The difficulty with this site was its mixture of surfaces. Greasy patches suited to burying carbon-rich side chains sat directly beside lysines that wanted negative partners, with an acidic residue and a few polar asparagines at the edges. A binder had to cover the greasy parts without stranding the charges.

The target was an Rrf2 family transcriptional regulator from an Ignavibacteria bacterium, possibly one domain of it. The structures and the binding outcomes were all computed by a prediction model; nothing was measured in the lab.

Target sequence: MMQLTLAGEYAIRTMIHLAENEDKQIVTIKEIANQQNIPEKFLRKIIPQLCSAGLIKSYKGINGGISFAKSPDEITPYDIIQAVEGPLALNKCLIDKEFCSNTRWCSVHTLWCDLLAMMRQRLSSKSIKELAIESMKRRLHLKQIINN

Starting binder, a 93-residue minibinder: GRKLKRIKRLEKRIEKLEKEIKKLKKEKKETDKEIDRAMDEADEANGGGDGGSKNLDEYTYALLYRRRDIANKLTEAEEELEIVKVMLRKALN

In silico complex, binder last:
Amino acid sequence: MMQLTLAGEYAIRTMIHLAENEDKQIVTIKEIANQQNIPEKFLRKIIPQLCSAGLIKSYKGINGGISFAKSPDEITPYDIIQAVEGPLALNKCLIDKEFCSNTRWCSVHTLWCDLLAMMRQRLSSKSIKELAIESMKRRLHLKQIINN
Amino acid sequence: GRKLKRIKRLEKRIEKLEKEIKKLKKEKKETDKEIDRAMDEADEANGGGDGGSKNLDEYTYALLYRRRDIANKLTEAEEELEIVKVMLRKALN
């Protein structure tokens, strides 16, 4: 499969939202679902995966929610995708040696390896903190255009 | 005049957008009910435990993608509605 699942997309959205609201420390799952337009039950399936990866902490109770377990300066989209999707693979031969008997000398296999390395590098190039700052700046700029 | 025609066009566009938004909200609500059922069924099949997002079947993901498309269309319509309402207020002043 060569496409990110919706879990990866929504997990990144959740983490950026948490970084945008870092001053609150704890943000409720319901607030995130409403603000990011994510089905709440689906978000509740994603949260344990992010916790298991050591990216967030989950709190129960009336004032419960999630907070960062790790600085958002140290978290990348690659980390989040790995937490909810597992290891990325562009072709089955990157994860299953038995898929293609020619893997050891196959020039196409090398191409898939190179593309995966490029994707990893690009997805690791910015932290969630940097993306949150960029998102907030773009949001402010749009408000200025609409109001003028 | 031309000013009155513009106001009437803006008012008609607002009405059309409000009807579309109402339709999209209804579709989103119905899709959310189907998603909730599909996830409850997945949890029951997994012995009541949480199997995570990876254990959801193709049908459940099709519902999630449909819901995402509806949500995107709803956001676009709501953003346009806000812009057209601003245009109408300026045209009336």

The starting binder met the target with two long helices and the loop between them. On its first helix, M39 lay against target residues K41, F42 and K45, while D40 and D43 formed salt bridges with K41 and K45. In the loop, D50 made another salt bridge with K45, and L56 covered F42 and K45. On the second helix, L64 rested on P39 and F42, Y65 on L6, and R68 paired with E9. This was the first current lead.

### Round 1: D36Q + D40S + A71T

All three binder residues faced the target. D36 lay against K41, D40 held K41 in a salt bridge, and A71 sat against N37. Incorporating D36Q + D40S + A71T was predicted to reduce affinity, so the current lead stayed in place. Q36 and T71 kept their neighbors, but S40 had only a hydrogen bond to K41, and M39 lost its contact with K45. The likeliest reason was the missing negative charge at position 40, though the three substitutions were not separated.

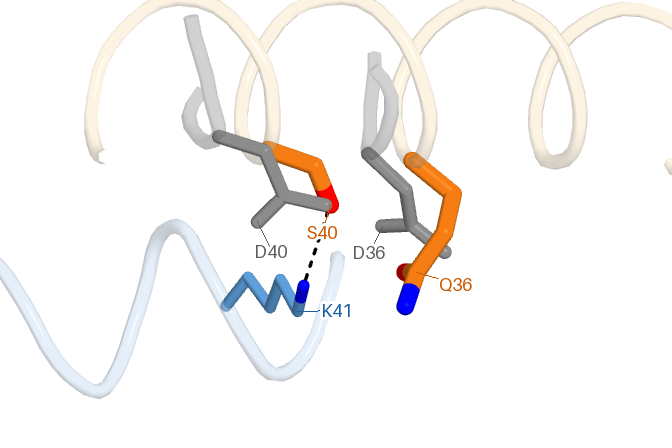
D36Q and D40S on the binder, beside target residue K41, with old side chains in gray, new ones in orange and the target in blue. Throughout, dashed lines are the polar contacts of just the one model drawn; some don't hold up in repeat predictions, and the text doesn't count them.

### Round 2: R67H + R68K

These neighbors sat on the second helix. The side chain of R67 hydrogen-bonded to the backbone of N37 and lay on P39. R68 touched L6 and paired with E9, but also sat near the target's positively charged R13. Predicted binding to the target after R67H + R68K: improved, tentatively. The pair was carried forward as the current lead. H67 gave up the hydrogen bond and covered I38 as well as P39; K68 kept the salt bridge with E9 and the proximity to R13. L64 now reached L6, while Y61 lost F42. A plausible reason is that histidine's ring, less charged than arginine, suited the greasy I38 and P39 better.

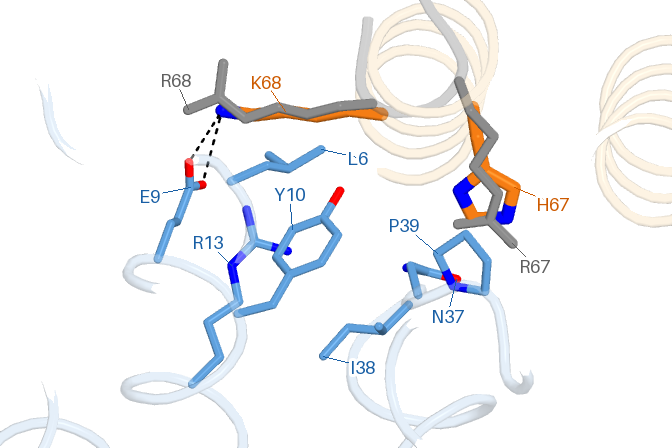
R67H and R68K on the binder, near target residues L6, E9, Y10, R13, N37, I38 and P39.

### Round 3: L56M + R89S

L56, in the loop, covered F42 and K45. R89, on the second helix, had no steady contact with the target. Tried L56M + R89S; binding to the target held steady, per model, and the current lead was kept. M56 still covered F42 but let go of K45, and S89 remained out of contact. Leucine and methionine are both greasy and similar in size, which probably explains why the exchange mattered so little.

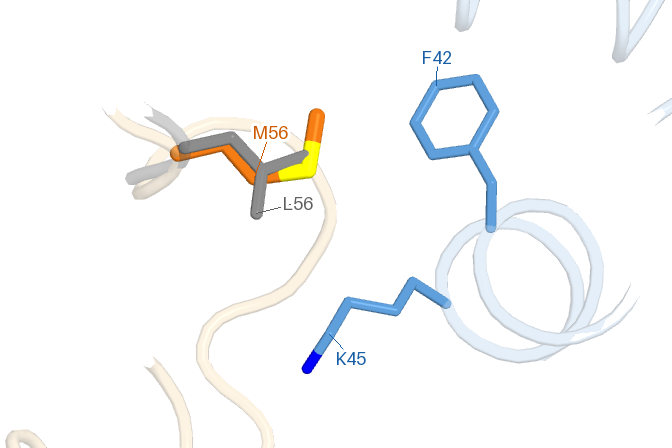
L56M in the binder's loop, beside target residues F42 and K45.

### Round 4: D36Y + D40W + H67S

This round returned to D36 and D40, which met K41 by contact and by salt bridge, and to H67, which lay on I38 and P39. The D36Y + D40W + H67S variant's grip on the target was predicted to be far looser than before, and it was set aside. Y36 stayed against K41, but W40 only grazed it and S67 only grazed P39. The hydrogen bond from K28 to N37 also vanished. D43 picked up a salt bridge with K41 and D32 moved onto P39, without rescuing the prediction. Losing the charge at position 40 again looks like a probable contributor, but this bundle cannot isolate it.

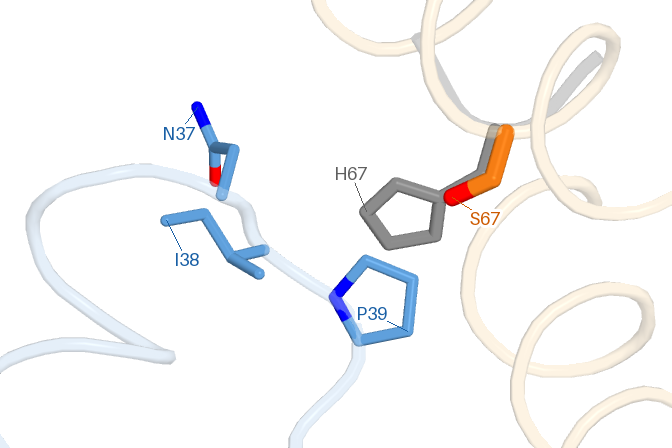
H67S on the binder's second helix, with target residues N37, I38 and P39.

### Round 5: M39R + Y65H

M39 lay across K41, F42 and K45, near the middle of the interface, and Y65 rested on L6. Introducing M39R + Y65H into the binder was predicted to lower its affinity for the target by a large margin, and the current lead stood. The model could not place either new side chain reliably, so their contacts cannot be read. One likely problem is that arginine brought a positive charge to a spot already lined by two lysines.

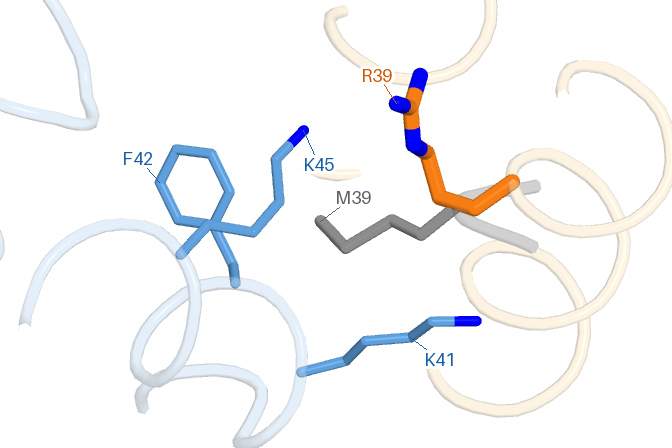
M39R on the binder's first helix, facing target residues K41, F42 and K45.

### Round 6: D32W + E82S

Both positions were peripheral: D32 lightly brushed P39, and E82 lightly brushed I146. Incorporating D32W + E82S was predicted to reduce affinity, and the substitutions were dropped. W32 reached N34, I38, P39 and E40, but only glancingly, and S82 still just grazed I146. Elsewhere, Y61 regained F42 and K68 gained L6, while H67 lost I38. These contacts do not clearly explain the result; perhaps a large greasy side chain left mostly uncovered was a poor trade for a small charged one.

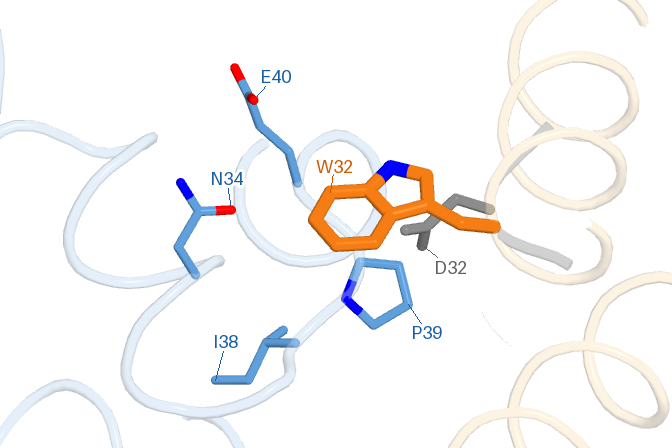
D32W on the binder's first helix, near target residues N34, I38, P39 and E40.

### Round 7: K28A + D50Q + L56F

K28 hydrogen-bonded to N37, D50 held K45 in a salt bridge, and L56 covered F42 and K45. Predicted binding to the target after K28A + D50Q + L56F: strongly reduced, tentatively. The current lead was unchanged. A28 touched nothing steadily and Q50 only skimmed P48, whereas F56 kept both of its neighbors. L64 lost L6 and H67 lost I38, although Y61 gained T5. The missing charge opposite K45 is a reasonable suspect, alongside the lost contact with N37; the round does not say which counted more.

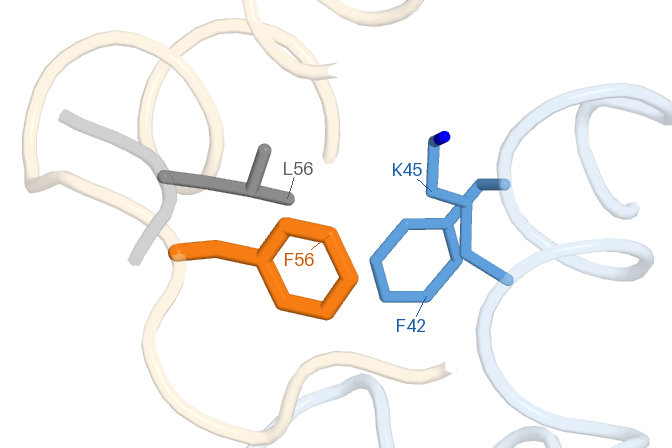
L56F in the binder's loop, beside target residues F42 and K45.

### Round 8: M39W + L64N + K68E

M39 again lay on K41, F42 and K45. L64 touched L6, P39 and F42, and K68 paired with E9. Tried M39W + L64N + K68E; binding to the target dropped steeply, per model, leaving the lead as it was. None of the three new side chains could be placed with confidence, so there were no contacts to interpret. On charge alone, K68E put a negative residue where a positive one had faced E9, which probably produced repulsion, but the other two substitutions may have done as much harm.

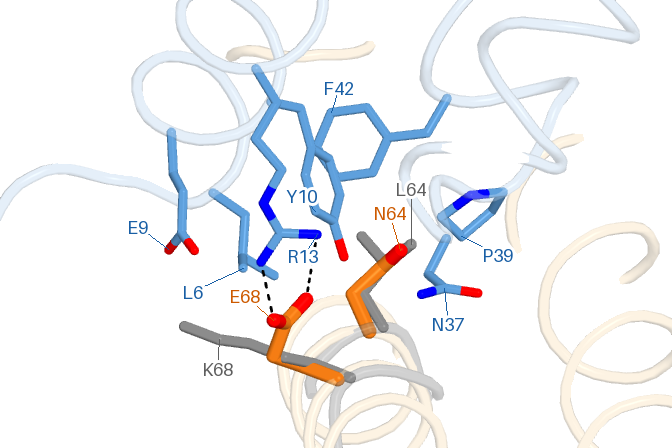
L64N and K68E on the binder, near target residues L6, E9, Y10, R13, N37, P39 and F42.

### Round 9: Y65M + A71L

Y65 lay on L6, and A71 sat against N37. The Y65M + A71L variant's grip on the target was predicted to be looser than before, so it was not adopted. Both new residues kept their old neighbors, yet K28 lost its hydrogen bond to N37 and H67 lost I38. The direct contacts do not settle the cause. One possibility is crowding at position 71, since leucine, like the threonine tried there earlier, is larger than alanine.

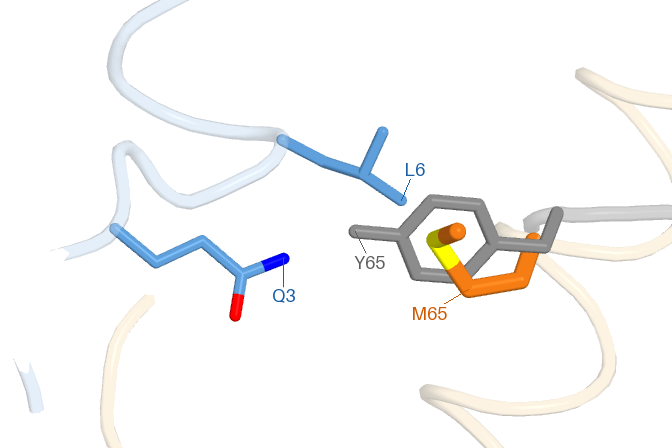
Y65M on the binder's second helix, with target residues Q3 and L6.

### Round 10: K28M + D36N

K28 hydrogen-bonded to N37, and D36 lay against K41. Introducing K28M + D36N into the binder was predicted to raise its affinity for the target, and both substitutions entered the current lead. M28 exchanged the hydrogen bond for direct contact with N37, and N36 stayed on K41. A likely reason is that methionine is long enough to keep covering N37, unlike the short alanine tried earlier, without a charge to bury. The separate effect of D36N remains unknown.

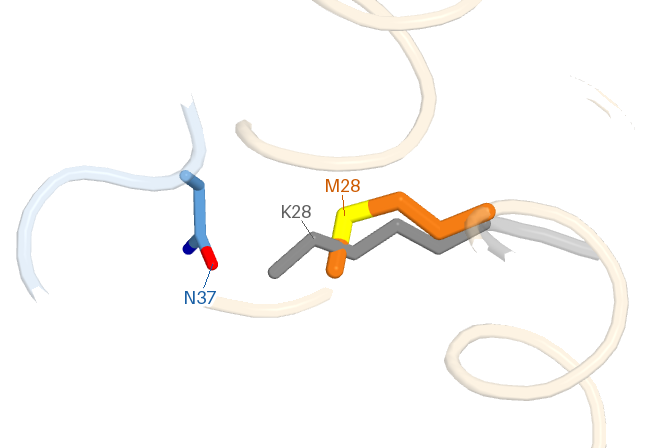
K28M on the binder's first helix, beside target residue N37.

### Round 11: D32Q + I83M

D32 lightly touched P39 and E40, while I83 rested on I146 at the far end of the second helix. Incorporating D32Q + I83M was predicted to reduce affinity, and the lead stayed put. Q32 made firmer contact with P39, but M83 lost I146 and H67 lost I38. The lost greasy contact at I146 probably outweighed the gain on P39, though the two substitutions came together.

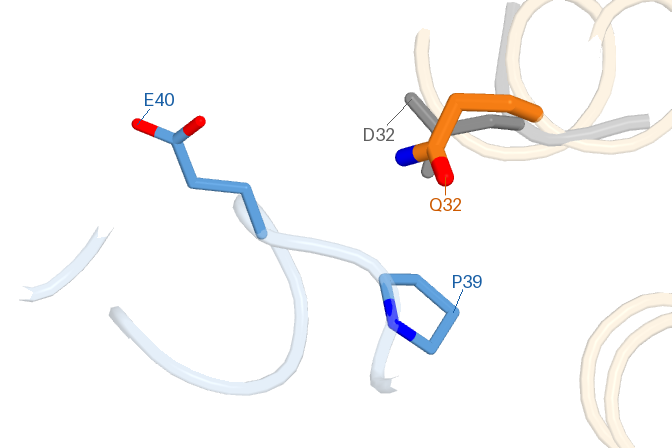
D32Q on the binder's first helix, near target residues P39 and E40.

### Round 12: G51A + S53P + E80D

Two of these sat in the loop: G51 grazed K45, and S53 lay on F42. E80, on the second helix, touched nothing steadily. Predicted binding to the target after G51A + S53P + E80D: improved, tentatively. All three substitutions joined the current lead. The backbone of A51 now hydrogen-bonded to K45, and P53 left F42 to cover A7, K45 and Q49. D80 stayed out of contact. Proline's greasier surface may have suited this spot better than serine, but the round does not separate it from G51A.

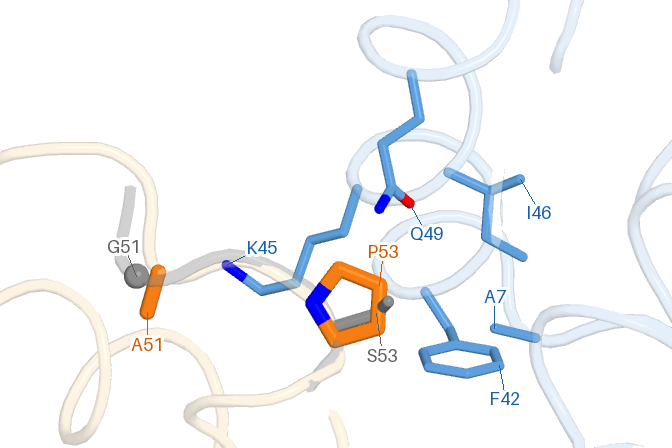
G51A and S53P in the binder's loop, near target residues A7, F42, K45, I46 and Q49.

### Round 13: M39R + K54E + Y65F

M39 still covered K41, F42 and K45, Y65 still lay on L6, and K54 lightly touched V84 and E85. Tried M39R + K54E + Y65F; binding to the target dropped sharply, per model, and the lead was retained. As in the earlier test of M39R, the new side chains could not be placed reliably. Positive charge beside K41 and K45 remains the most plausible objection, without clearing K54E or Y65F.

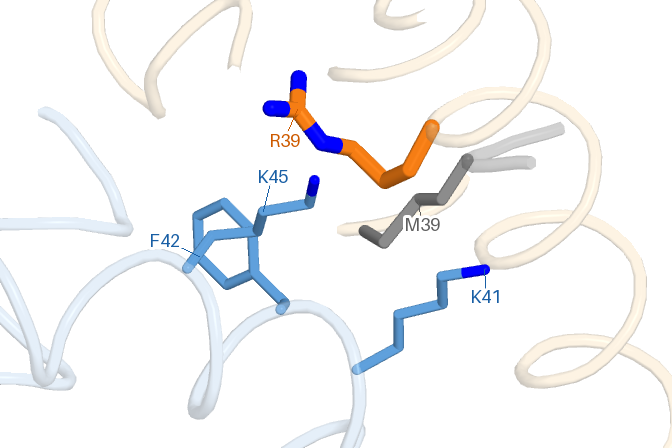
M39R on the binder's first helix, beside target residues K41, F42 and K45.

### Round 14: E18Q + K85Q

Neither E18, on the first helix, nor K85, on the second, had a steady contact with the target. The E18Q + K85Q variant's grip on the target was predicted to be neither tighter nor looser than before, and the lead was kept. Both glutamines also stayed clear of the target, which fits the flat result: the charges removed were probably too far away to matter.

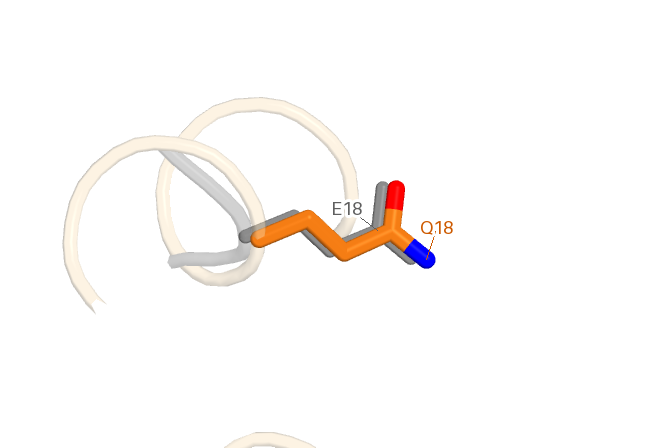
E18Q on the binder's first helix, with no target residue close enough to be drawn.

### Round 15: D32E + K85Q + K90R

D32 brushed P39 and E40, K85 touched nothing, and the side chain of K90 hydrogen-bonded to the backbone of N148. Introducing D32E + K85Q + K90R into the binder was predicted to keep its affinity for the target about the same, so the lead did not change. E32 lost its light touches, and Q85 stayed clear. R90 bonded to the backbone of both N147 and N148 and lay against N148. Keeping the positive charge at position 90 probably preserved its role, but the extra contacts brought no visible gain.

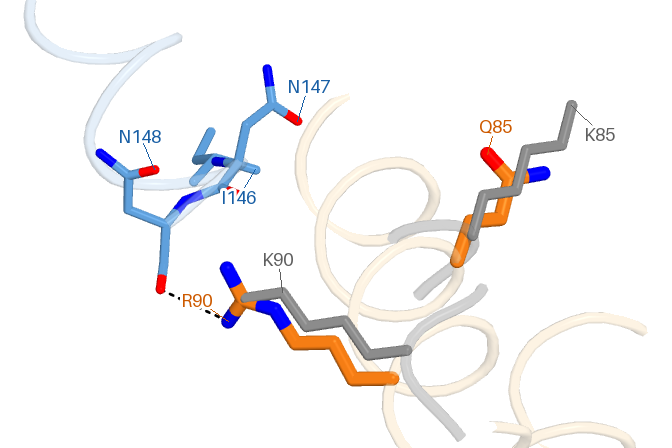
K85Q and K90R on the binder's second helix, near target residues I146, N147 and N148.

### Round 16: R2A + N72D

R2, near the start of the first helix, and N72, on the second, both lacked steady contact with the target. Incorporating R2A + N72D was predicted not to alter affinity appreciably, and the current lead remained. The new residues made no contact either, although K68 gained one with L6. Their distance from the target is the simplest explanation.

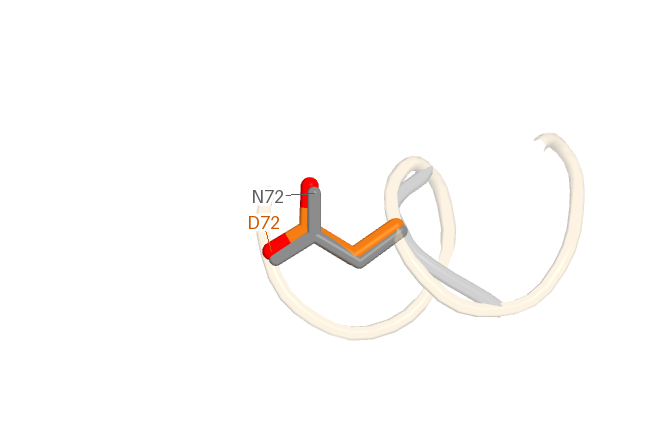
N72D on the binder's second helix, with no target residue close enough to be drawn.

### Round 17: Y61H + K68H + T75H

K68 held E9 in a salt bridge. Y61 lightly touched L6 and F42, and T75 lightly touched N37. Predicted binding to the target after Y61H + K68H + T75H: reduced, tentatively. The lead stood. H68 lay on L6 and Y10 and hydrogen-bonded to Y10, but its salt bridge with E9 was gone. H61 and H75 lost their light contacts, and L64 lost L6. New hydrogen bonds from K54 and K90 to the target's backbone did not compensate. Histidine is usually neutral, so the weaker charge opposite E9 probably contributed.

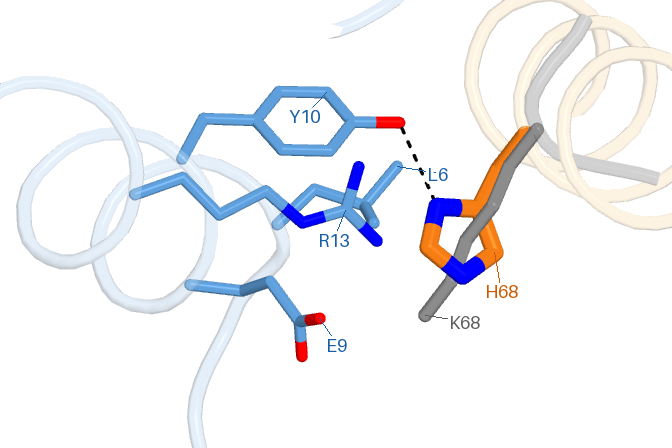
K68H on the binder's second helix, near target residues L6, E9, Y10 and R13.

### Round 18: A51S + L64N

The backbone of A51 hydrogen-bonded to K45, and L64 covered L6, P39 and F42. Tried A51S + L64N; binding to the target dropped heavily, per model, and the pair was rejected. S51 kept the backbone bond and added one from its side chain, while N64 held L6 and F42 but lost P39. K54 and P53 gained contacts too. The likely cost was a polar side chain in a greasy pocket, as L64N had also appeared in an earlier losing bundle.

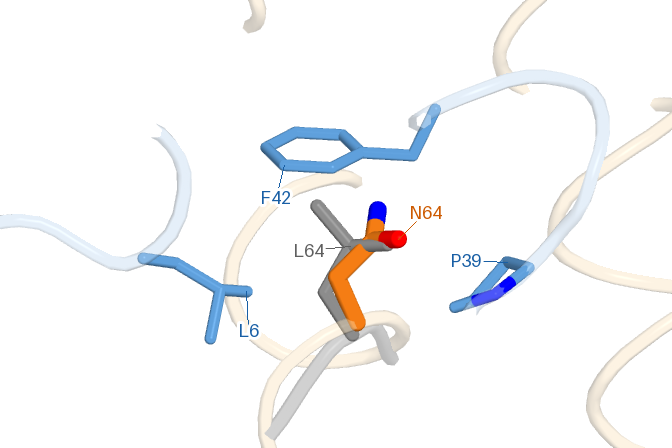
L64N on the binder's second helix, beside target residues L6, P39 and F42.

### The best design and what this target wants

The best design was the lead set in round 12, combining R67H, R68K, K28M, D36N, G51A, S53P and E80D. It was predicted to bind far better than the starting binder.

Final binder sequence: GRKLKRIKRLEKRIEKLEKEIKKLKKEMKETDKEINRAMDEADEANGGGDAGPKNLDEYTYALLYRHKDIANKLTEAEEDLEIVKVMLRKALN

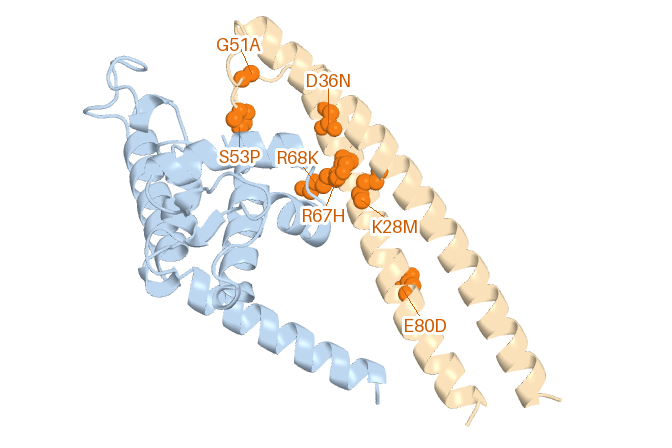
The whole final complex, with the target in pale blue, the binder in pale orange and the side chains that differ from the start as orange spheres.

The predictions favor a greasy core framed by well-matched charges. At the center, binder residues M39 and L64 cover F42 and its neighbors. Arginine or tryptophan at 39, and asparagine at 64, appeared only in strongly losing bundles, so both positions are best kept greasy, methionine and leucine being the safe choices. L56 seems more forgiving, since methionine held steady there. Y65 is best left alone: histidine, phenylalanine and methionine all came in losing company, though none was tested by itself.

Around that core, the target's lysines call for acids. D40 faces K41, while D43 and D50 face K45; replacements at 40 and 50 always accompanied losses, and 43 was never tested. Opposite E9, position 68 needs a positive charge. Lysine served well, while glutamate and histidine came with losses.

At the edges, histidine at 67 suits I38 and P39, methionine at 28 suits N37, and a small alanine at 71 looks safer than threonine or leucine. Alanine at 51 and proline at 53 are favored as a pair, and isoleucine at 83 is worth keeping for I146. Position 36 gives no clear rule, because asparagine arrived with a gain but glutamine and tyrosine with losses.

What to avoid is positive charge near K41 and K45, negative charge near E9, and polar groups in the greasy center. Changes at positions that never touch the target, such as 2, 18, 72 and 85, are predicted to do little for binding.